# Editing a minibinder against a Pseudoalteromonas lysozyme

The target is a lysozyme from Pseudoalteromonas: MRIYQLLKRHEGLRLSAYQCSAGKWTIGIGRNLEDNPLSVDEIDALSSMGVKCCEPKAMRLSEESQAYYLLANDIEKINEKLPEMFSNWSEISYTRRDVLRDMAFNLGLSGLANFTKMRAAIEAGNWVDATFEMLNSRWARQVGDCLGQRAYTLAKMMTSDEYPEWTHG

The starting design is an 84-residue minibinder: MSLLDLLLKNLDEFDDEDDDFDDEDDEDDDPIPGKPGLRTVARGTRRLARKYGLTSAQKQALFEAGMAAAAQRQRETDAALAAQ

In silico complex, binder last:
């Protein structure tokens, strides 16, 4: 639920395909159609809702619920693998799990796995240290650590165990 | 000397490589003296903790100082844009 608000804020929501900063055709809430093509099940579901599934650059969704459908599928894939990265997954709060989901969505699971010091701090329950290791990264520079930027928001969630106010809607 | 003052003093002594996708470069991340960015606070806090042994409360206080600085920079930017 709140993870959808986080990712919509960080990724935006676009009904027509657009090129992301890496030049990849993207749609909905951050769905990279080139590196993560529509599955057979997704094609079937979108087609039953009236979407014409075609080449990435020509894709259009007709309503926001279709973007959330794709996002839910992306989050499900992350949820299948992300717990394997942390020996203490069951002890991590929902807020901090959503930090990790947001990062995995942005970086990929392989990219997140490279945060070895952050992962060790989390497994030790050391949330302040985990936060500093998130910020001691090229990722944090790229996504931004100023108020309202992704690394700032996720760092605050990790240390405080509180969601931003705008996720309560 | 405040904890933030100690952090800023110790930034000049940094010669360790950073980890986890860290990109060490010579660019100024903090153009306002005495108001470090959140990434600079994170880098300095790790090194300071290694040198002096910081408690979790001290680390939290440094993080909150960095957050306050970031929020102040944003308010100044917003005020400047509104004055156009």
């Amino acid at each position: 639920m709140r993870i959808y608000q986080l990712l919509k804020r960080h990724e935006g929501l676009r009904l027509s395909a657009y090129q992301c900063s890496a030049g990849k055709w993207t749609i909905g809430i951050g769905r990279n159609l080139e590196d993560n093509p529509l599955s057979v099940d997704e094609i079937d579901a979108l087609s039953s809702m009236g979407v014409k599934c075609c080449e990435p650059k020509a894709m259009r969704l007709s309503e926001e619920s279709q973007a959330y459908y794709l996002l839910a599928n992306d989050i499900e894939k992350i949820n299948e693998k992300l717990p394997e990265m942390f020996s203490n997954w069951s002890e991590i709060s929902y807020t901090r799990r959503d930090v990790l989901r947001d990062m995995a969505f942005n970086l990929g699971l392989s990219g997140l796995a490279n945060f070895t010091k952050m992962r060790a701090a989390i497994e030790a329950g050391n949330w302040v240290d985990a936060t500093f290791e998130m910020l001691n990264s090229r990722w944090a520079r790229q996504v931004g650590d100023c108020l309202g930027q992704r690394a700032y928001t996720l760092a605050k969630m990790m240390t405080s165990d509180e969601y931003p106010e705008w996720t309560h809607g | 000397m405040s904890l933030l003052d100690l952090l800023l003093k110790n930034l000049d002594e940094f010669d360790d490589e950073d980890d986890d996708f860290d990109d060490e470069d010579d660019e100024d991340d903090d153009p306002i003296p005495g108001k470090p960015g959140l990434r600079t606070v994170a880098r300095g806090t790790r090194r300071l903790a290694r040198k002096y042994g910081l408690t979790s409360a001290q680390k939290q206080a440094l993080f909150e100082a960095g957050m306050a600085a970031a929020a102040q920079r944003q308010r100044e930017t917003d005020a400047a844009l509104a004055a156009q």

The site is a mostly helical surface where the target's Val128, Phe132, Leu135, Leu147 and Tyr152 offer hydrophobic packing, and its Asp129, Arg141 and Asp145 add charge. The binder meets it with its second and third helices and an acidic loop. Throughout, residues numbered above 100 are the target's and the rest are the binder's. All structures and binding outcomes here are computed predictions, not measurements.

1. Phe21Ile and Asp25Asn are assessed together. Predicted verdict: neutral. In the binder's loop, Phe21 rests against the target's Asn114 and Phe115 and shares a backbone hydrogen bond with Arg138. Ile21 keeps none of this, which suggests those contacts are dispensable. Position 25 grazes Arg141 either way.

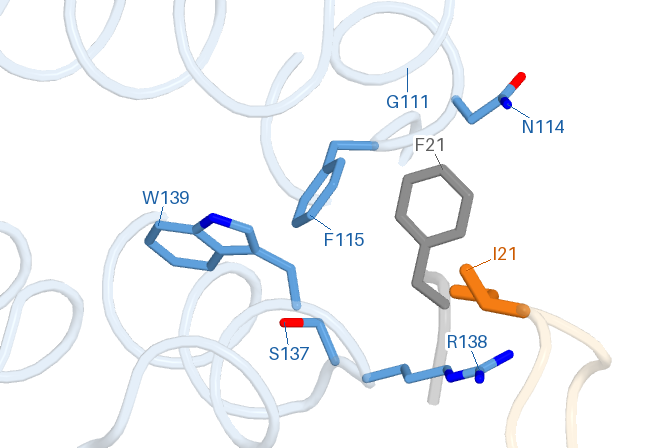
Phe21Ile near the target's Asn114, Phe115 and Arg138, with the old side chain gray, the new one orange and target residues blue. Each close-up shows one of several predicted models, with close polar atoms joined by dashes; a bond that most other predictions lack is treated as absent in the text.

2. Against the best design so far, Ala42Gly with Met67Asn gives much weaker predicted binding. Ala42 sits against the target's Phe132 and Leu135, and Met67 against Tyr152 and Lys156. The variant cannot be placed reliably. Both edits remove nonpolar surface and bring in poorer helix formers, so either could be responsible.

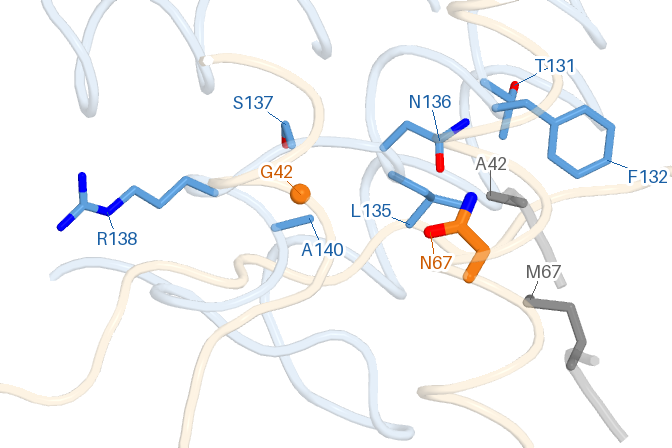
Ala42Gly and Met67Asn, overlaid on the earlier pose, with the target's Phe132, Leu135 and Asn136.

3. With Leu38Met and Phe63Tyr, estimated affinity is lower than that of the best design so far. Leu38 touches the target's Leu135, Asp145 and Tyr152, while Phe63 nestles among residues including Thr131, Phe132, Leu135 and Thr159. The new pose is uncertain, but a hydroxyl may be costly to bury, and flexible methionine may fit less snugly than leucine.

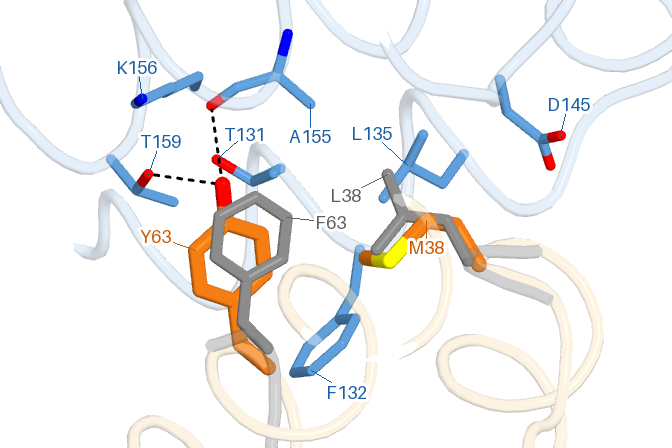
Phe63Tyr and Leu38Met with the target's Phe132, Leu135, Asp145 and Thr159.

4. The predicted effect of Arg39Trp with Phe63Thr on binding is strongly negative. Arg39 lies along the target's Ala140, Arg141 and Asp145, where a bulky ring may fit poorly. Threonine, meanwhile, probably cannot fill the space that Phe63 leaves. No dependable pose emerges, and the two effects cannot be separated.

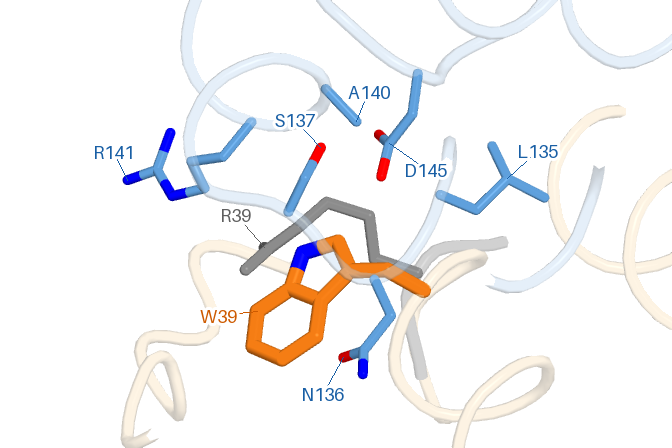
Arg39Trp beside the target's Ala140, Arg141 and Asp145.

5. Given Glu27Asp, the model expects essentially unaltered binding. This loop position keeps its charge and has no lasting target contact in either form. Elsewhere, the binder's Phe21 picks up the target's Ser137, to no evident benefit.

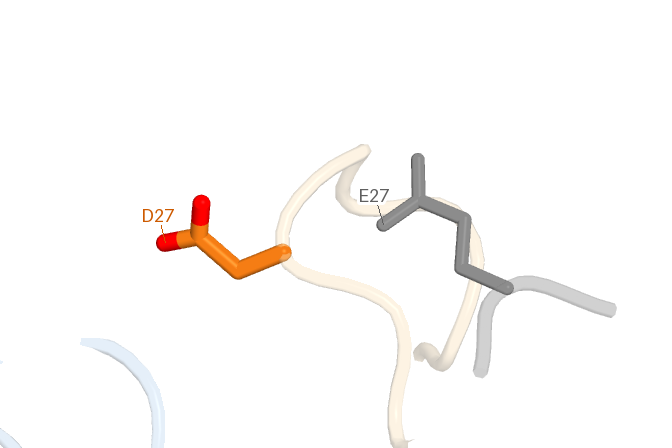
Glu27Asp, with the old binder overlaid on the new pose and no target residue close enough to draw.

6. According to the prediction, Leu38Val with Met67Lys makes the binder far worse at holding the target. Both original side chains touch the target's Tyr152, and the variant has no trustworthy pose. Valine may be too short, and lysine may be repelled by the target's Lys156.

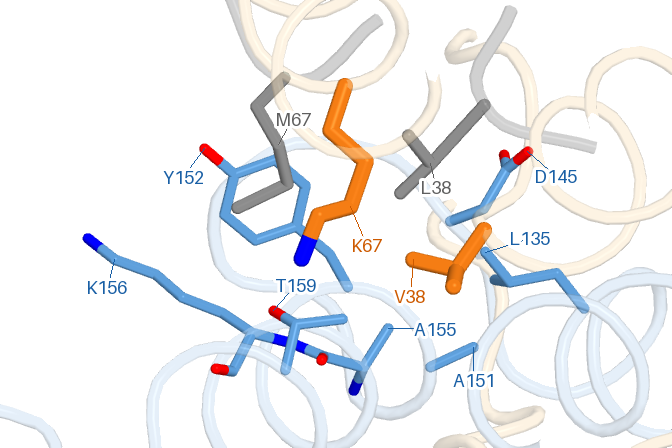
Leu38Val and Met67Lys, overlaid on the earlier pose, with the target's Leu135, Tyr152 and Lys156.

7. Leu38Asp and Ala70Leu are assessed together. Predicted verdict: a large loss. The binder's placement is again uncertain. Aspartate would put a negative charge beside the target's nonpolar Leu135 and acidic Asp145, while leucine could crowd Tyr152, where the small Ala70 rests.

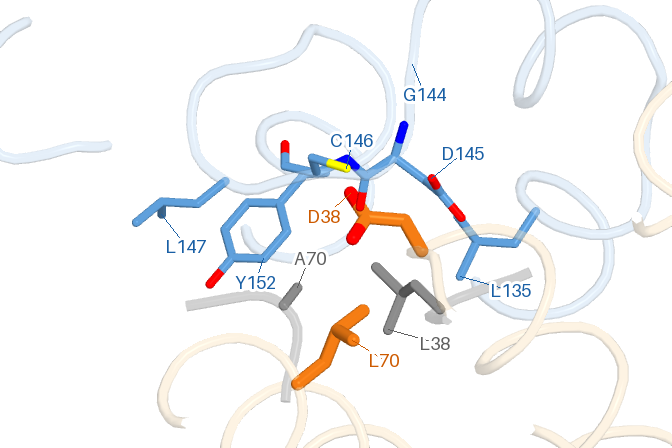
Leu38Asp and Ala70Leu, overlaid on the earlier pose, with the target's Leu135, Asp145 and Tyr152.

8. Judged against the best design so far, still the starting one, Phe21Ile alone brings no real change in predicted binding. Contacts with the target's Asn114, Phe115 and Arg138 vanish as in step 1, so they seem to contribute little.

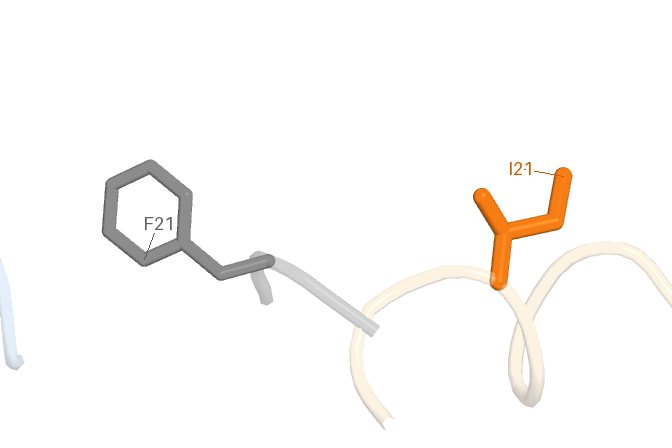
Phe21Ile, with the old binder overlaid on the new pose and no target residue within drawing range.

9. With Phe21Lys and Gln60Glu, estimated affinity is far higher than that of the best design so far, and both edits are carried forward. Lys21 lets go of the target, while Glu60 settles against Val128, which Gln60 only brushed. The pose also shifts. The binder's Leu38 trades packing on the target's Asp145 for a hydrogen bond between their backbones, Arg46 reaches Phe132, and Glu64 meets Thr159. In exchange, Arg39 leaves Ala140 and Ala42 leaves Leu135. The helices may simply sit better, though this step cannot tell which edit is responsible.

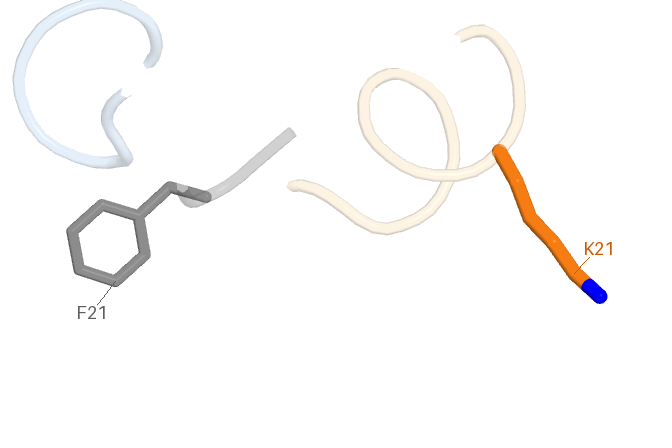
Phe21Lys, with the old binder overlaid on the new pose and no target residue near enough to show.

10. The predicted effect of Lys21Phe on binding is neutral, so Lys21 stays. Unlike lysine, the restored ring touches the target's Asn136, and the binder's Asp25 gains a hydrogen bond with Arg141. This variant differs from the start only by Gln60Glu, which points to that edit as the source of the previous gain.

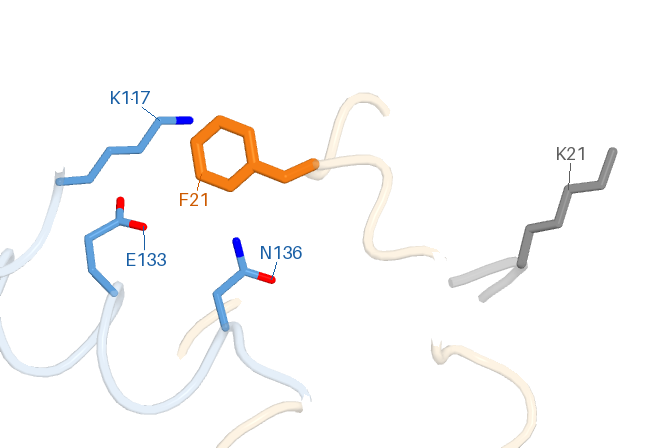
Lys21Phe, with the old binder overlaid on the new pose, near the target's Lys117, Glu133 and Asn136.

11. Given Asp28Trp and Gln74Met, the model expects greatly diminished binding. Trp28 reaches the target's Arg141 from a previously unengaged position, and Met74 lies against Cys146, Leu147 and Tyr152. However, methionine cannot reproduce the hydrogen bond from Gln74 to Leu147's backbone. That bond may be worth more than the added packing, although the tryptophan could also be at fault.

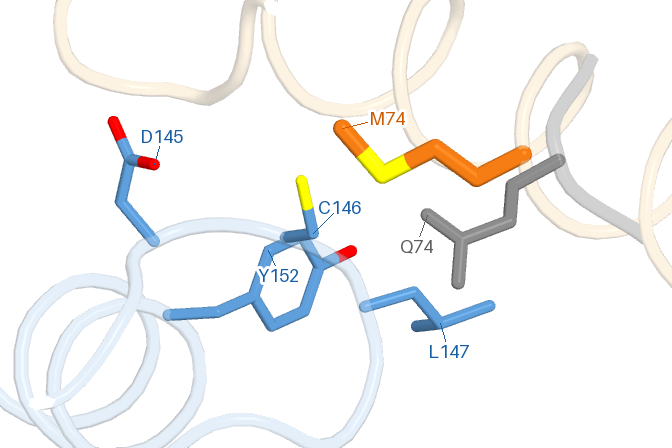
Gln74Met among the target's Cys146, Leu147 and Tyr152.

12. According to the prediction, Asp28Phe with Arg75Thr leaves the binder about as good at holding the target. Position 28 stays unengaged, and Thr75 only skims the target's Leu147, where Arg75 leans. Tolerance of a ring at 28 casts more suspicion on Gln74Met in step 11, without proving it.

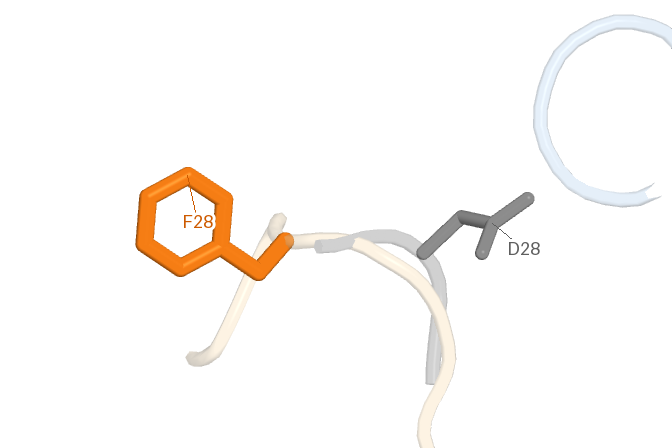
Asp28Phe, with the old binder overlaid on the new pose and no target residue close enough to draw.

13. Lys59Ala and Gln74Leu are assessed together. Predicted verdict: a large loss. Lys59 lays its nonpolar stem across the target's Val128 and Phe132 and forms a salt bridge with Asp129. Alanine cannot make that bridge, nor can leucine make Gln74's hydrogen bond. Either loss might explain why no reliable pose is found.

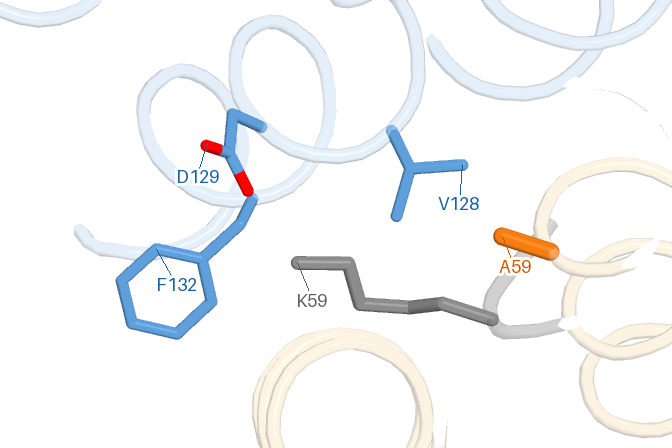
Lys59Ala beside the target's Val128, Asp129 and Phe132.

14. Against the best design so far, Arg43Gln leaves predicted binding about the same. Neither side chain holds on to the target in the shifted pose. The binder's Arg39 stops resting on the target's Arg141, apparently at little cost.

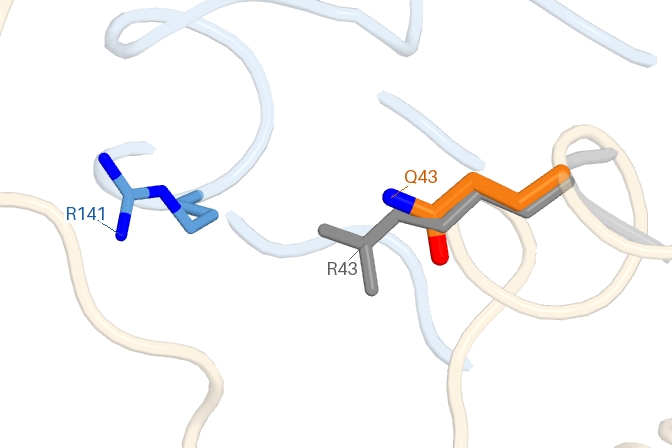
Arg43Gln with the target's Arg141.

15. The Gly37Lys variant's estimated affinity is higher than that of the best design so far, and the edit is carried forward. Like glycine, Lys37 only grazes the target's Asp145 and Cys146, so its own contacts do not explain the gain. Nearby, the binder's Arg39 gains a salt bridge with Asp145, while farther off Glu60 leaves Val128. The benefit may be indirect, through a less flexible loop or more positive charge near Asp145.

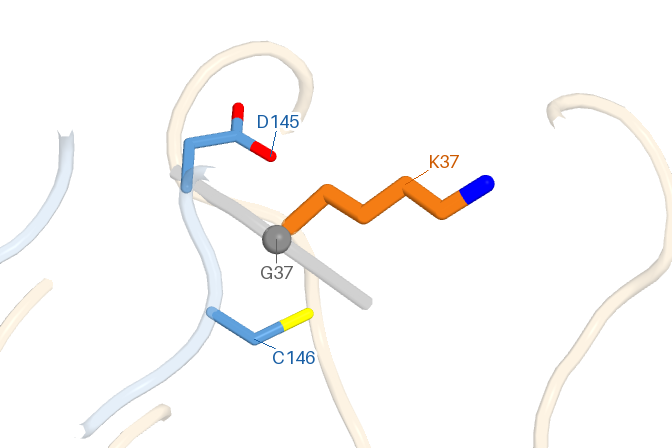
Gly37Lys beside the target's Asp145 and Cys146.

16. The predicted effect of Lys21Phe with Lys35Tyr on binding is neutral. Position 21 goes from no lasting contact to brushing the target's Asn136, and position 35 skims Cys146 either way. Neither ring appears to bury enough surface to matter.

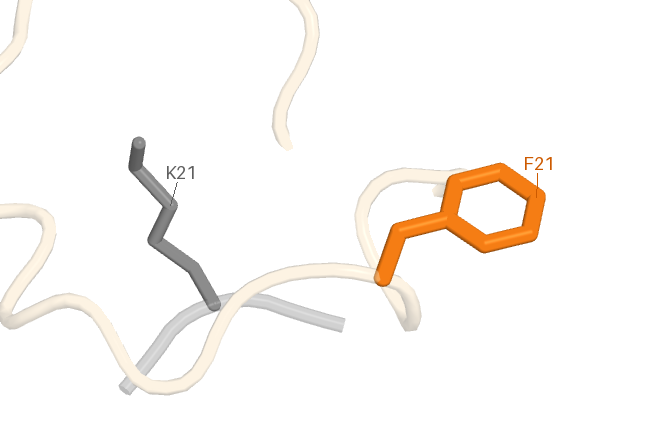
Lys21Phe, with the old binder overlaid on the new pose and no target residue within drawing range.

17. Given Lys35Tyr alone, the model expects roughly unaltered binding. Tyrosine, like lysine, stays at the fringe of the target's Cys146. The binder's Glu60 regains Val128, which suggests that this contact alone counts for little.

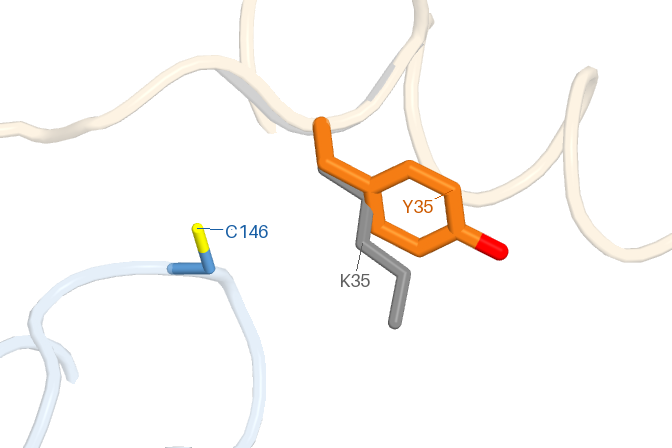
Lys35Tyr next to the target's Cys146.

The best design overall comes from step 15 and carries Phe21Lys, Gly37Lys and Gln60Glu: MSLLDLLLKNLDEFDDEDDDKDDEDDEDDDPIPGKPKLRTVARGTRRLARKYGLTSAQKEALFEAGMAAAAQRQRETDAALAAQ

It is predicted to bind far better than the start, with a confidently modeled interface.

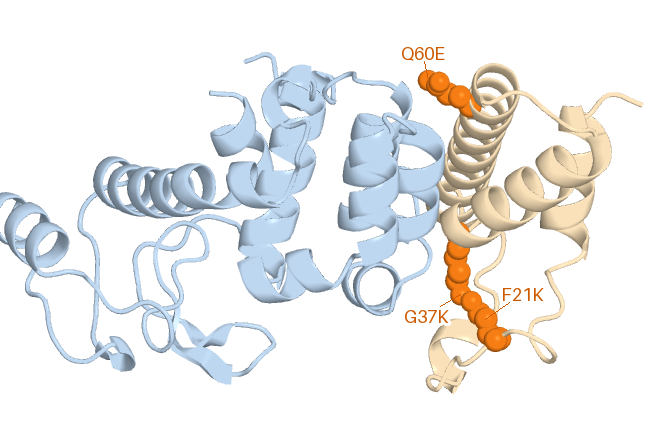
The final complex, with the target pale blue, the binder pale orange and side chains that differ from the start as orange spheres.

For this target, the predictions favor a hydrophobic center carried by two helices. The binder's Leu38 covers the target's Leu135 and Tyr152, small Ala42 and aromatic Phe63 meet Phe132, and Met67 lies along Lys156 and Thr159. Around that center they favor matched polar side chains: Lys59 for Asp129, Arg39 for Asp145, and Gln74 for Leu147's backbone. Glutamate at 60 and lysine at 37 are the best-supported improvements, and both may act indirectly.

The predictions disfavor variants that shrink the central side chains, make them polar, or replace Lys59 and Gln74 with nonpolar residues, though every such loss comes from paired edits. Binder positions 21, 25, 27, 35, 43 and 75 tolerate the edits tried, with no sign that those edits improve predicted binding.